# Minibinder variants against FAD assembly factor SdhE

The target was FAD assembly factor SdhE from Gammaproteobacteria.

Target sequence: MRELDVLLSRWLEDCWGLAPPPLQSAFEDLLGCEDDQIWDWLMGRALPPEHLSTLIEAIGQHHARASSER

Starting binder sequence: SAIMRVIFVAHLISQAAANEGNEEIVDRYIGRIRRVLDRLFRAVRRHGQEARDIAYDAIAVGKRSKNAKVRKVADEVERVVDNA

A model of the two together, with the target as the first chain:
Amino acid sequence: MRELDVLLSRWLEDCWGLAPPPLQSAFEDLLGCEDDQIWDWLMGRALPPEHLSTLIEAIGQHHARASSER
Amino acid sequence: SAIMRVIFVAHLISQAAANEGNEEIVDRYIGRIRRVLDRLFRAVRRHGQEARDIAYDAIAVGKRSKNAKVRKVADEVERVVDNA
Repeated sequence: MRELDVLLSRWLEDCWGLAPPPLQSAFEDLLGCEDDQIWDWLMGRALPPEHLSTLIEAIGQHHARASSER
Repeated sequence: SAIMRVIFVAHLISQAAANEGNEEIVDRYIGRIRRVLDRLFRAVRRHGQEARDIAYDAIAVGKRSKNAKVRKVADEVERVVDNA
């Protein structure tokens, strides 16, 4: 899913270096999930697992911020 | 998607190279890279040339590092990609 890959790549490029270790580990775990499932979490159609919740919120907030600047 | 795993590994190599003067940081990134080589192998087999192109760009950066550990892990990643 190209849209998801772009969104995840932007967070990785912009935010990874500043993220605490638990958030970095959550990102690695996220890559093992199905694209449709990740997308549903980001769109608010389903609740993410607790250990991914902060990351999903962070990715979504970063995307919303980047989109408003365009 | 599986291509994101290749992008992730490429990012880790680039971060290790960018921090080549800090051995603690280099050791952390190298450890992360080594733990995911099997996942990288499978992702490259699934995604072919797109995955190889992404990986080779980062491998080239790592091979030019002044830090021998970064050069060594870049060689290891190249071997995985070549054999996939």

All structures and mutation effects described here were computed, and none was measured in an experiment.

## Step 1: Gln15Glu/Asp75Arg

Binder Gln15 in helix 1 became glutamate, and Asp75 in helix 4 became arginine. Neither had been in steady contact with the target. Computed binding went up, and this variant became the template, the design on which further mutations were made. Glu15 lay against target Trp16, while Arg75 made no lasting contact. The added packing may have helped, but the two mutations were not tested separately.

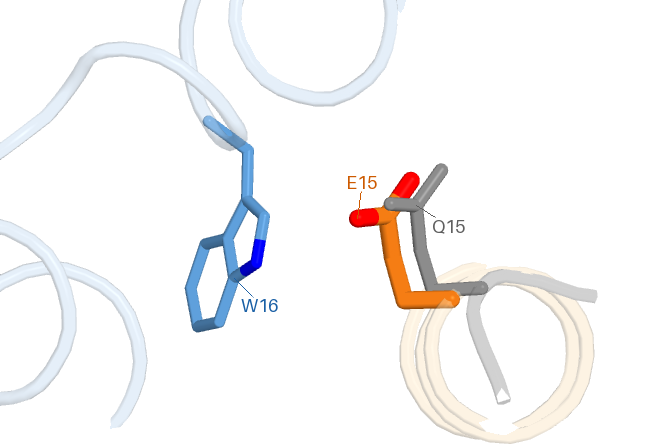
Gln15Glu beside target Trp16, with the old side chain in gray, the new one in orange and the target in blue. Only one of the repeated predictions is pictured each time, with dashes for its possible hydrogen bonds; the text goes by what most predictions agree on, which may be fewer bonds.

## Step 2: Ile3Arg

Ile3 in binder helix 1, which only grazed target Asp5, was changed to arginine. The mutation was predicted to be damaging and was dropped. Arg3 formed a salt bridge with Asp5, and binder Met4 gained contact with target Phe27, so the contacts did not explain the decline.

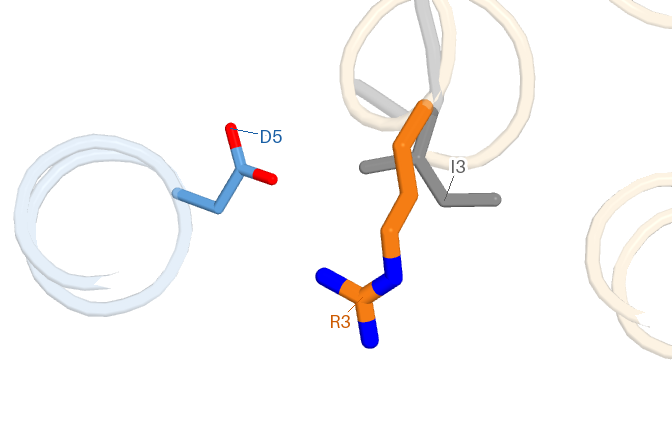
Ile3Arg beside target Asp5.

## Step 3: Ile3Ala

The same isoleucine, at the edge of target Asp5, was shortened to alanine. Computed binding went down, and Ile3 stayed. Ala3 brushed Asp5 much as isoleucine had. Since both a long charged replacement and a small one fared worse, isoleucine may have supported the local structure of the binder.

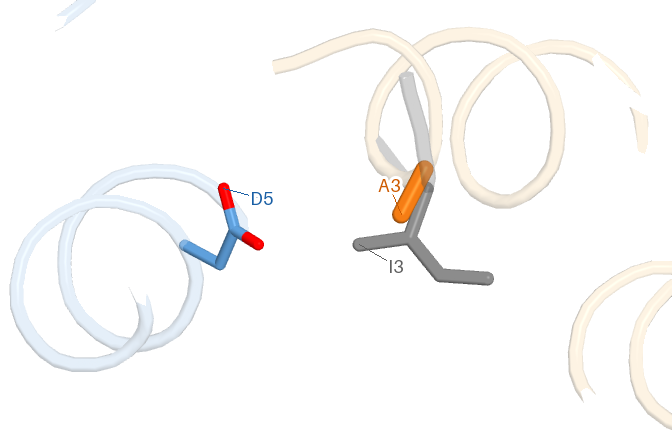
Ile3Ala next to target Asp5.

## Step 4: Arg5Asn

Asparagine replaced binder Arg5, a helix 1 residue that rested on target Leu31. This was predicted to be advantageous and entered the template. Asn5 touched Leu31 only lightly, but binder helix 2 gained contacts: Val36 packed against target Glu28, and Arg39 hydrogen-bonded to that residue's backbone. Removing the long side chain may have let helix 2 settle closer to the target.

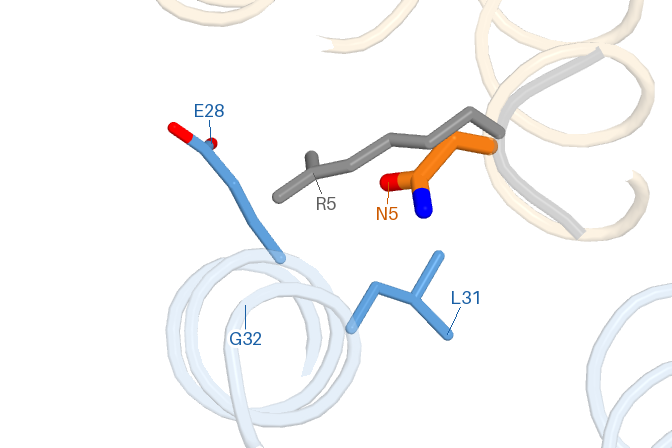
Arg5Asn with target Glu28, Leu31 and Gly32.

## Step 5: Arg32His

Binder Arg32 in helix 2 was mutated to histidine. On the target, it had formed a salt bridge with Glu28, packed against Gln24, and hydrogen-bonded to Ser25 and the Pro21 backbone. Computed binding rose, and the mutation was carried forward.

His32 lay against target Trp16 and Gln24 and hydrogen-bonded to Glu28. Binder Arg28 now reached target Pro21 and Gln24, and binder His11 bonded to the backbone of target Leu12. The compact ring probably suited a site that was both aromatic and polar, while leaving room for Arg28.

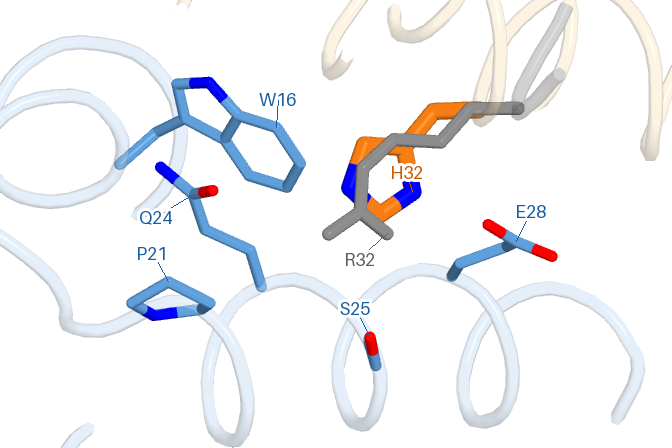
Arg32His among target Trp16, Pro21, Gln24, Ser25 and Glu28.

## Step 6: His11Glu

His11 in binder helix 1, which packed against target Leu12 and hydrogen-bonded to its backbone, became glutamate. The change was predicted to be tolerated, and the template kept histidine. Glu11 retained the packing without the hydrogen bond, suggesting that this bond contributed little.

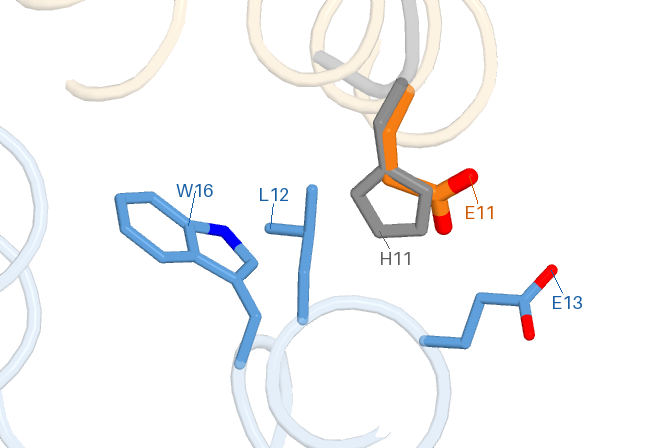
His11Glu with target Leu12, Glu13 and Trp16.

## Step 7: Met4Arg/Arg39Asp

This step placed arginine at binder position 4 in helix 1 and aspartate at position 39 in helix 2. Met4 had nestled against target Asp5, Leu8 and Ser9, and Arg39 had bonded to the target Glu28 backbone. Computed binding fell, so neither mutation was kept.

Arg4 made salt bridges with target Asp5 and Asp35, packed against Leu8 and Leu31, and bonded to the Leu31 and Cys33 backbones. Asp39 had no steady partner, and hydrogen bonds from binder Ser1 to target Asp5 and from binder Asn5 to target Leu31 disappeared. Arg4 may have displaced its neighbours, although the paired change left the cause open.

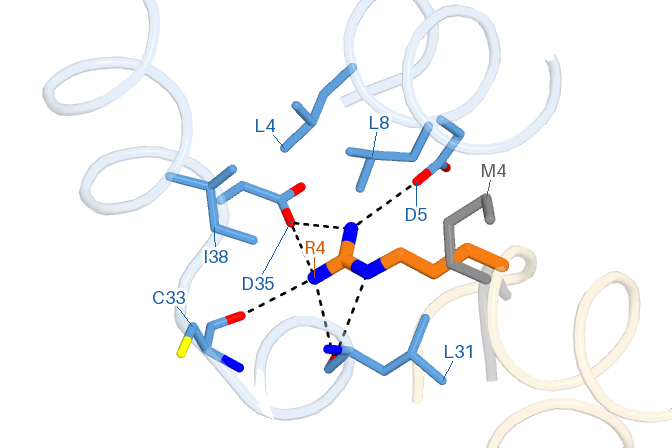
Met4Arg with nearby target residues, including Asp5, Leu8, Leu31, Cys33 and Asp35.

## Step 8: Tyr29Asn

Binder Tyr29 in helix 2 both leaned on target Trp16 and hydrogen-bonded to it. With asparagine in its place, computed binding was about the same, and the template was left alone. Asn29 still bonded to Trp16, as binder Glu15 now did too. A large ring therefore seemed dispensable here, at least while polar contact remained.

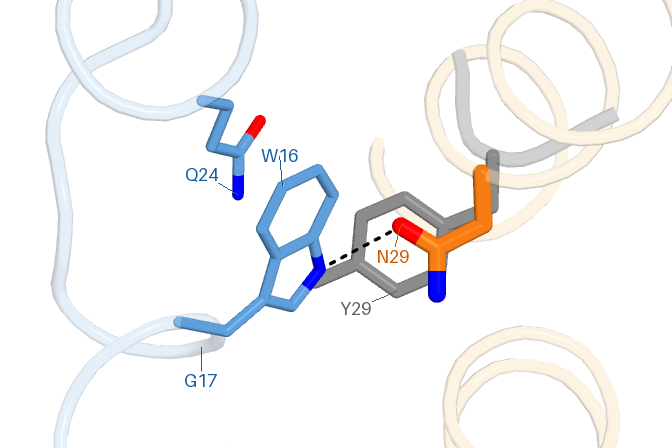
Tyr29Asn near target Trp16, Gly17 and Gln24.

## Step 9: His11Arg/Val36Trp

Binder His11, in contact with target Leu12, became arginine, while Val36 in helix 2, which rested on target Glu28, became tryptophan. The pair was predicted to be severely damaging and was discarded.

Arg11 packed against target Leu12 and Glu13 and bonded to the Glu13 backbone. Trp36 lay on target Glu28 and Leu31 and bonded to Glu28. However, binder Asn5 and Tyr29 lost their hydrogen bonds, and binder Arg28 left target Pro21. The added bulk may have shifted the binder out of position, though neither mutation was tested alone.

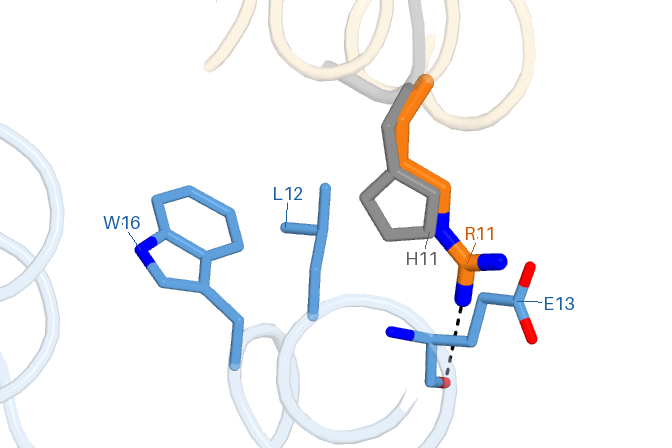
His11Arg with target Leu12, Glu13 and Trp16.

## Step 10: Phe8Ala

Phe8 in binder helix 1 sat among target Leu12, Trp16, Phe27, Glu28 and Leu31. When it was cut back to alanine, computed binding went down sharply, and phenylalanine was retained. Ala8 scarcely reached target Leu12 and Leu31, and binder Tyr29 lost its bond to Trp16. The ring had apparently filled a largely hydrophobic pocket that a methyl group could not.

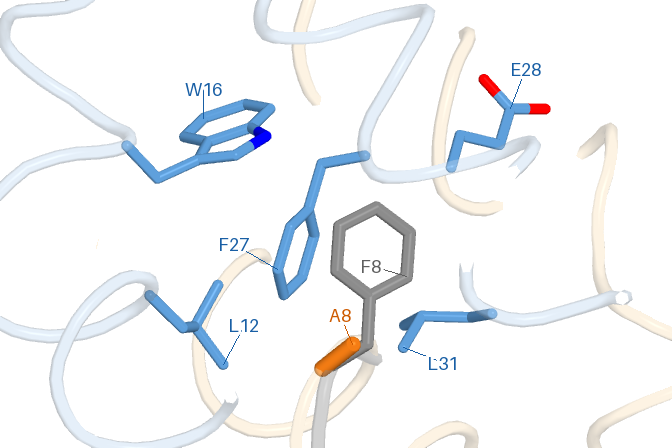
Phe8Ala amid target Leu12, Trp16, Phe27, Glu28 and Leu31.

## Step 11: Met4Asn/Asn5Ile

Adjacent residues in binder helix 1 were changed to asparagine and isoleucine. In the current template, Met4 contacted target Asp5, Leu8 and Ser9, and Asn5 hydrogen-bonded to the target Leu31 backbone. The combination was predicted to be damaging and was not adopted.

Asn4 touched and bonded to target Asp5 but no longer packed against Leu8 or Ser9, while Ile5 exchanged the backbone bond for packing against Leu31. Binder His11 gained contact with target Glu13 but lost its hydrogen bond, and binder Arg28 lost its contacts. Poorer packing at position 4 was a plausible cause, but either mutation could have contributed.

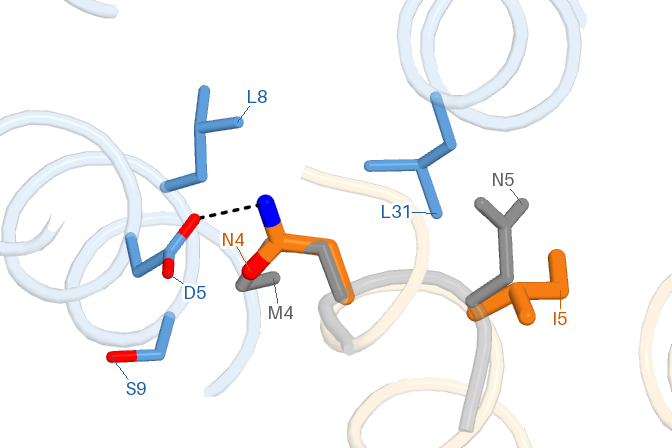
Met4Asn/Asn5Ile with target Asp5, Leu8, Ser9 and Leu31.

## Step 12: His11Tyr

Tyrosine replaced binder His11, the packing and hydrogen-bonding partner of target Leu12. Computed binding hardly moved, so histidine remained. Tyr11 lay against target Leu12 and Trp16 without the backbone bond. Binder Arg28 lost its contacts and Tyr29 its hydrogen bond, which may have offset the extra aromatic packing.

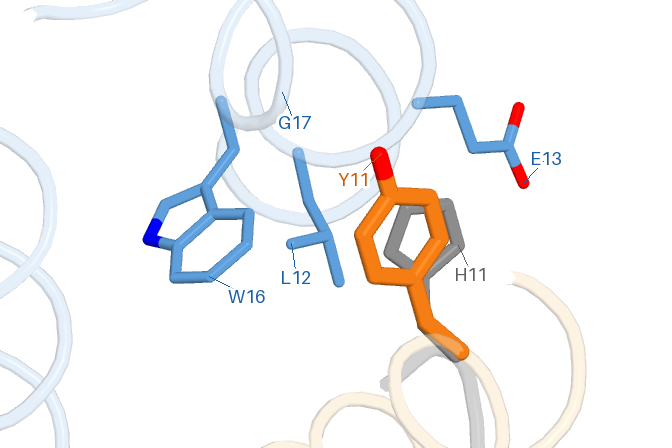
His11Tyr near target Leu12, Glu13, Trp16 and Gly17.

## Step 13: Met4Arg

Binder Met4, lying against target Asp5, Leu8 and Ser9, was changed to arginine on its own. Computed binding went down, and the template kept methionine. Arg4 again formed salt bridges with target Asp5 and Asp35 and bonded to the Leu31 and Cys33 backbones, while binder Ser1 lost its bonds to both aspartates. Arginine probably competed for partners that Ser1 already served, and burying its charge may have been costly. Every variant lacking Met4 fared worse, consistent with a preference for nonpolar packing here.

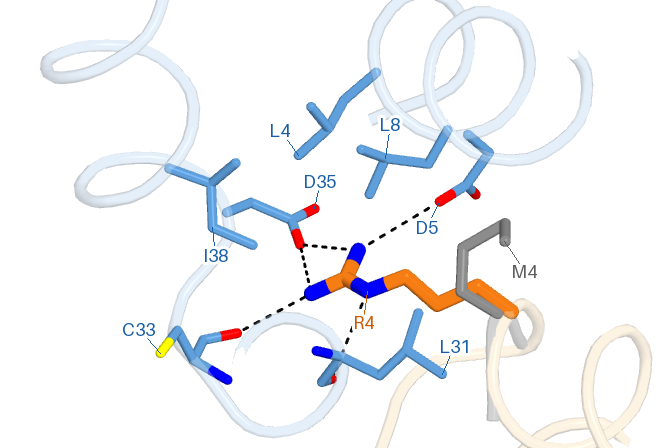
Met4Arg among target residues including Asp5, Leu8, Leu31, Cys33 and Asp35.

## Step 14: Ser1Arg/Arg28Ser

Ser1, in the binder's N-terminal loop, became arginine, and Arg28 in helix 2 became serine. Ser1 had bonded to target Asp5 and Asp35 through its backbone and to Asp5 through its hydroxyl. Arg28 had rested on target Pro21 and bonded to Gln24. A large drop in computed binding followed, and the pair was rejected.

Arg1 kept the backbone bond to Asp35 and added a salt bridge there, but lost Asp5. Ser28 only skimmed Gln24. Binder His11 and Tyr29 also lost hydrogen bonds, and Phe8 no longer packed against target Glu28. The whole interface seemed to have loosened, with each mutation's share unknown.

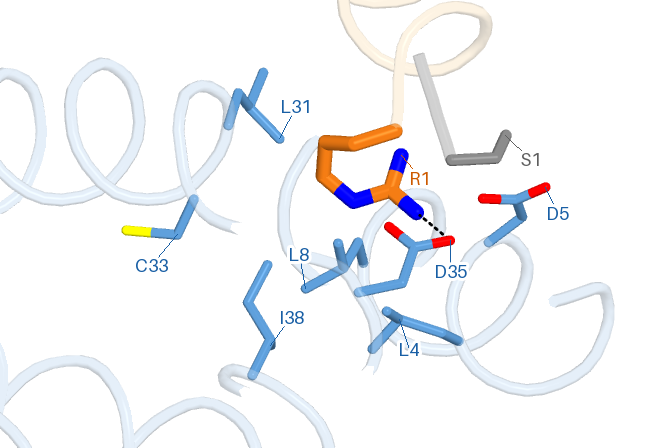
Ser1Arg with surrounding target residues, including Asp5 and Asp35.

## Step 15: Asn22Asp

Asn22, a binder loop residue without a lasting target contact, was mutated to aspartate. This was predicted to be tolerated but was not carried forward. Asp22 also stayed clear of the target, which likely explained why the added charge mattered little.

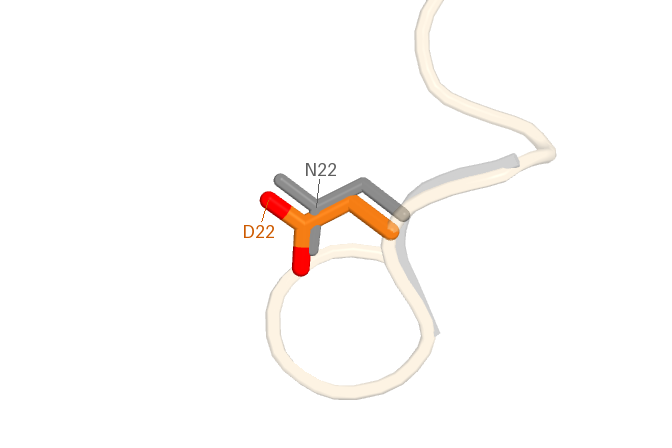
Asn22Asp, with no target residue close enough to be drawn.

## Step 16: Arg39Lys

Lysine replaced binder Arg39, which had hydrogen-bonded from helix 2 to the target Glu28 backbone. Computed binding held level, and arginine stayed in the template. Lys39 made only glancing contact with target Gly32, and binder Asn5 lost its bond to the target Leu31 backbone. Neither backbone bond appeared essential.

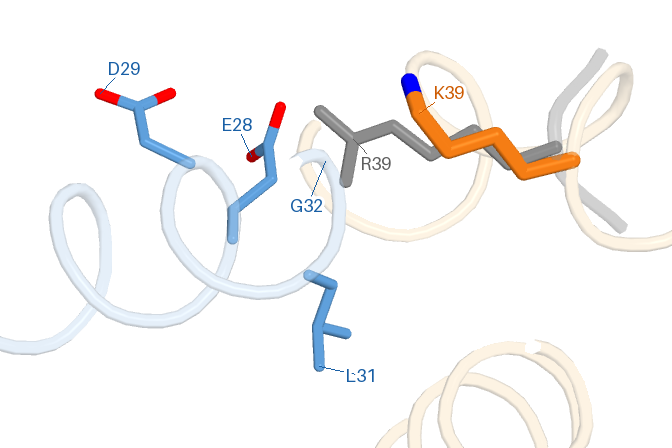
Arg39Lys near target Glu28, Asp29, Leu31 and Gly32.

## Step 17: Arg28Asn

Binder Arg28, which lay on target Pro21 and hydrogen-bonded to Gln24, became asparagine. The mutation was predicted to be neutral, and the template was unchanged. Asn28 preserved the Gln24 bond without the Pro21 packing, suggesting that neither length nor positive charge was required.

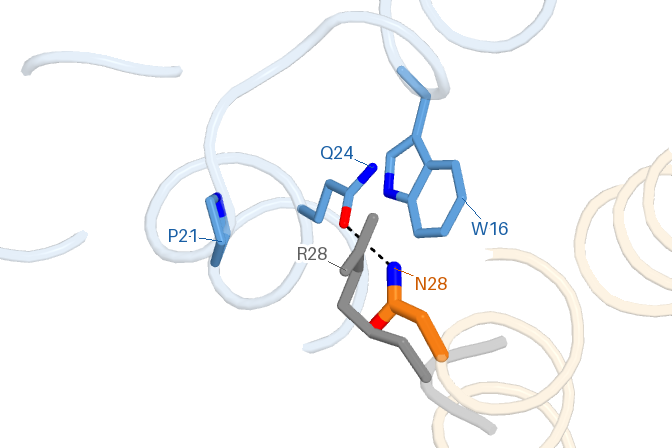
Arg28Asn with target Trp16, Pro21 and Gln24.

## The final template

The best design overall was the template from step 5, carrying Arg5Asn/Gln15Glu/Arg32His/Asp75Arg. Its computed binding was far better than that of the starting binder, and its interface was predicted with confidence.

Final binder sequence: SAIMNVIFVAHLISEAAANEGNEEIVDRYIGHIRRVLDRLFRAVRRHGQEARDIAYDAIAVGKRSKNAKVRKVAREVERVVDNA

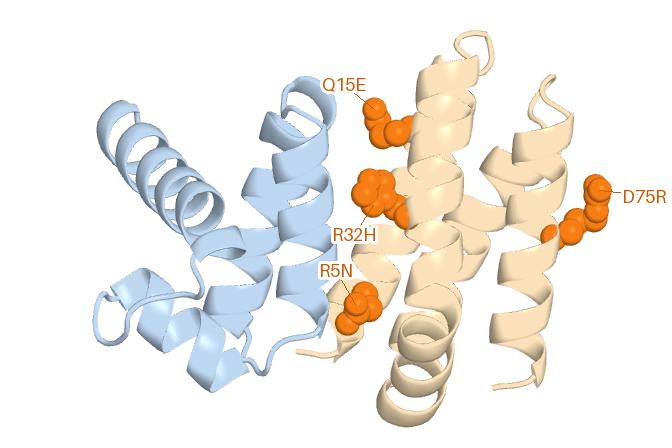
The whole final complex, with the target in pale blue, the binder in pale orange and side chains that differ from the start as orange spheres.

## What the predictions favored against SdhE

The predictions favored a hydrophobic core on binder helix 1. Position 8 called for a large ring, with phenylalanine filling the pocket lined by target Leu12, Trp16, Phe27 and Leu31. Position 4 did best with flexible, nonpolar methionine against target Leu8. Nearby, the preferred residues were a small hydrogen-bonding Ser1 at target Asp5 and Asp35, asparagine over arginine at position 5, and isoleucine at position 3 despite its slight contact.

On binder helix 2, histidine was favored over arginine at position 32, where it combined packing against target Trp16 with a hydrogen bond to target Glu28. Binder positions 28 and 29 accepted asparagine, which kept their hydrogen bonds. Position 11 tolerated glutamate or tyrosine, and position 39 tolerated lysine. Binder Leu12 and Arg35 contacted target Trp16 and Glu28, respectively, but were never varied.

The predictions argued against shrinking Phe8, placing arginine at position 3 or 4, and the pairs His11Arg/Val36Trp and Ser1Arg/Arg28Ser. Every variant that added a salt bridge to target Asp5 or Asp35 had lower computed binding, so preserving the existing packing and hydrogen bonds was favored over adding positive charge at that acidic patch.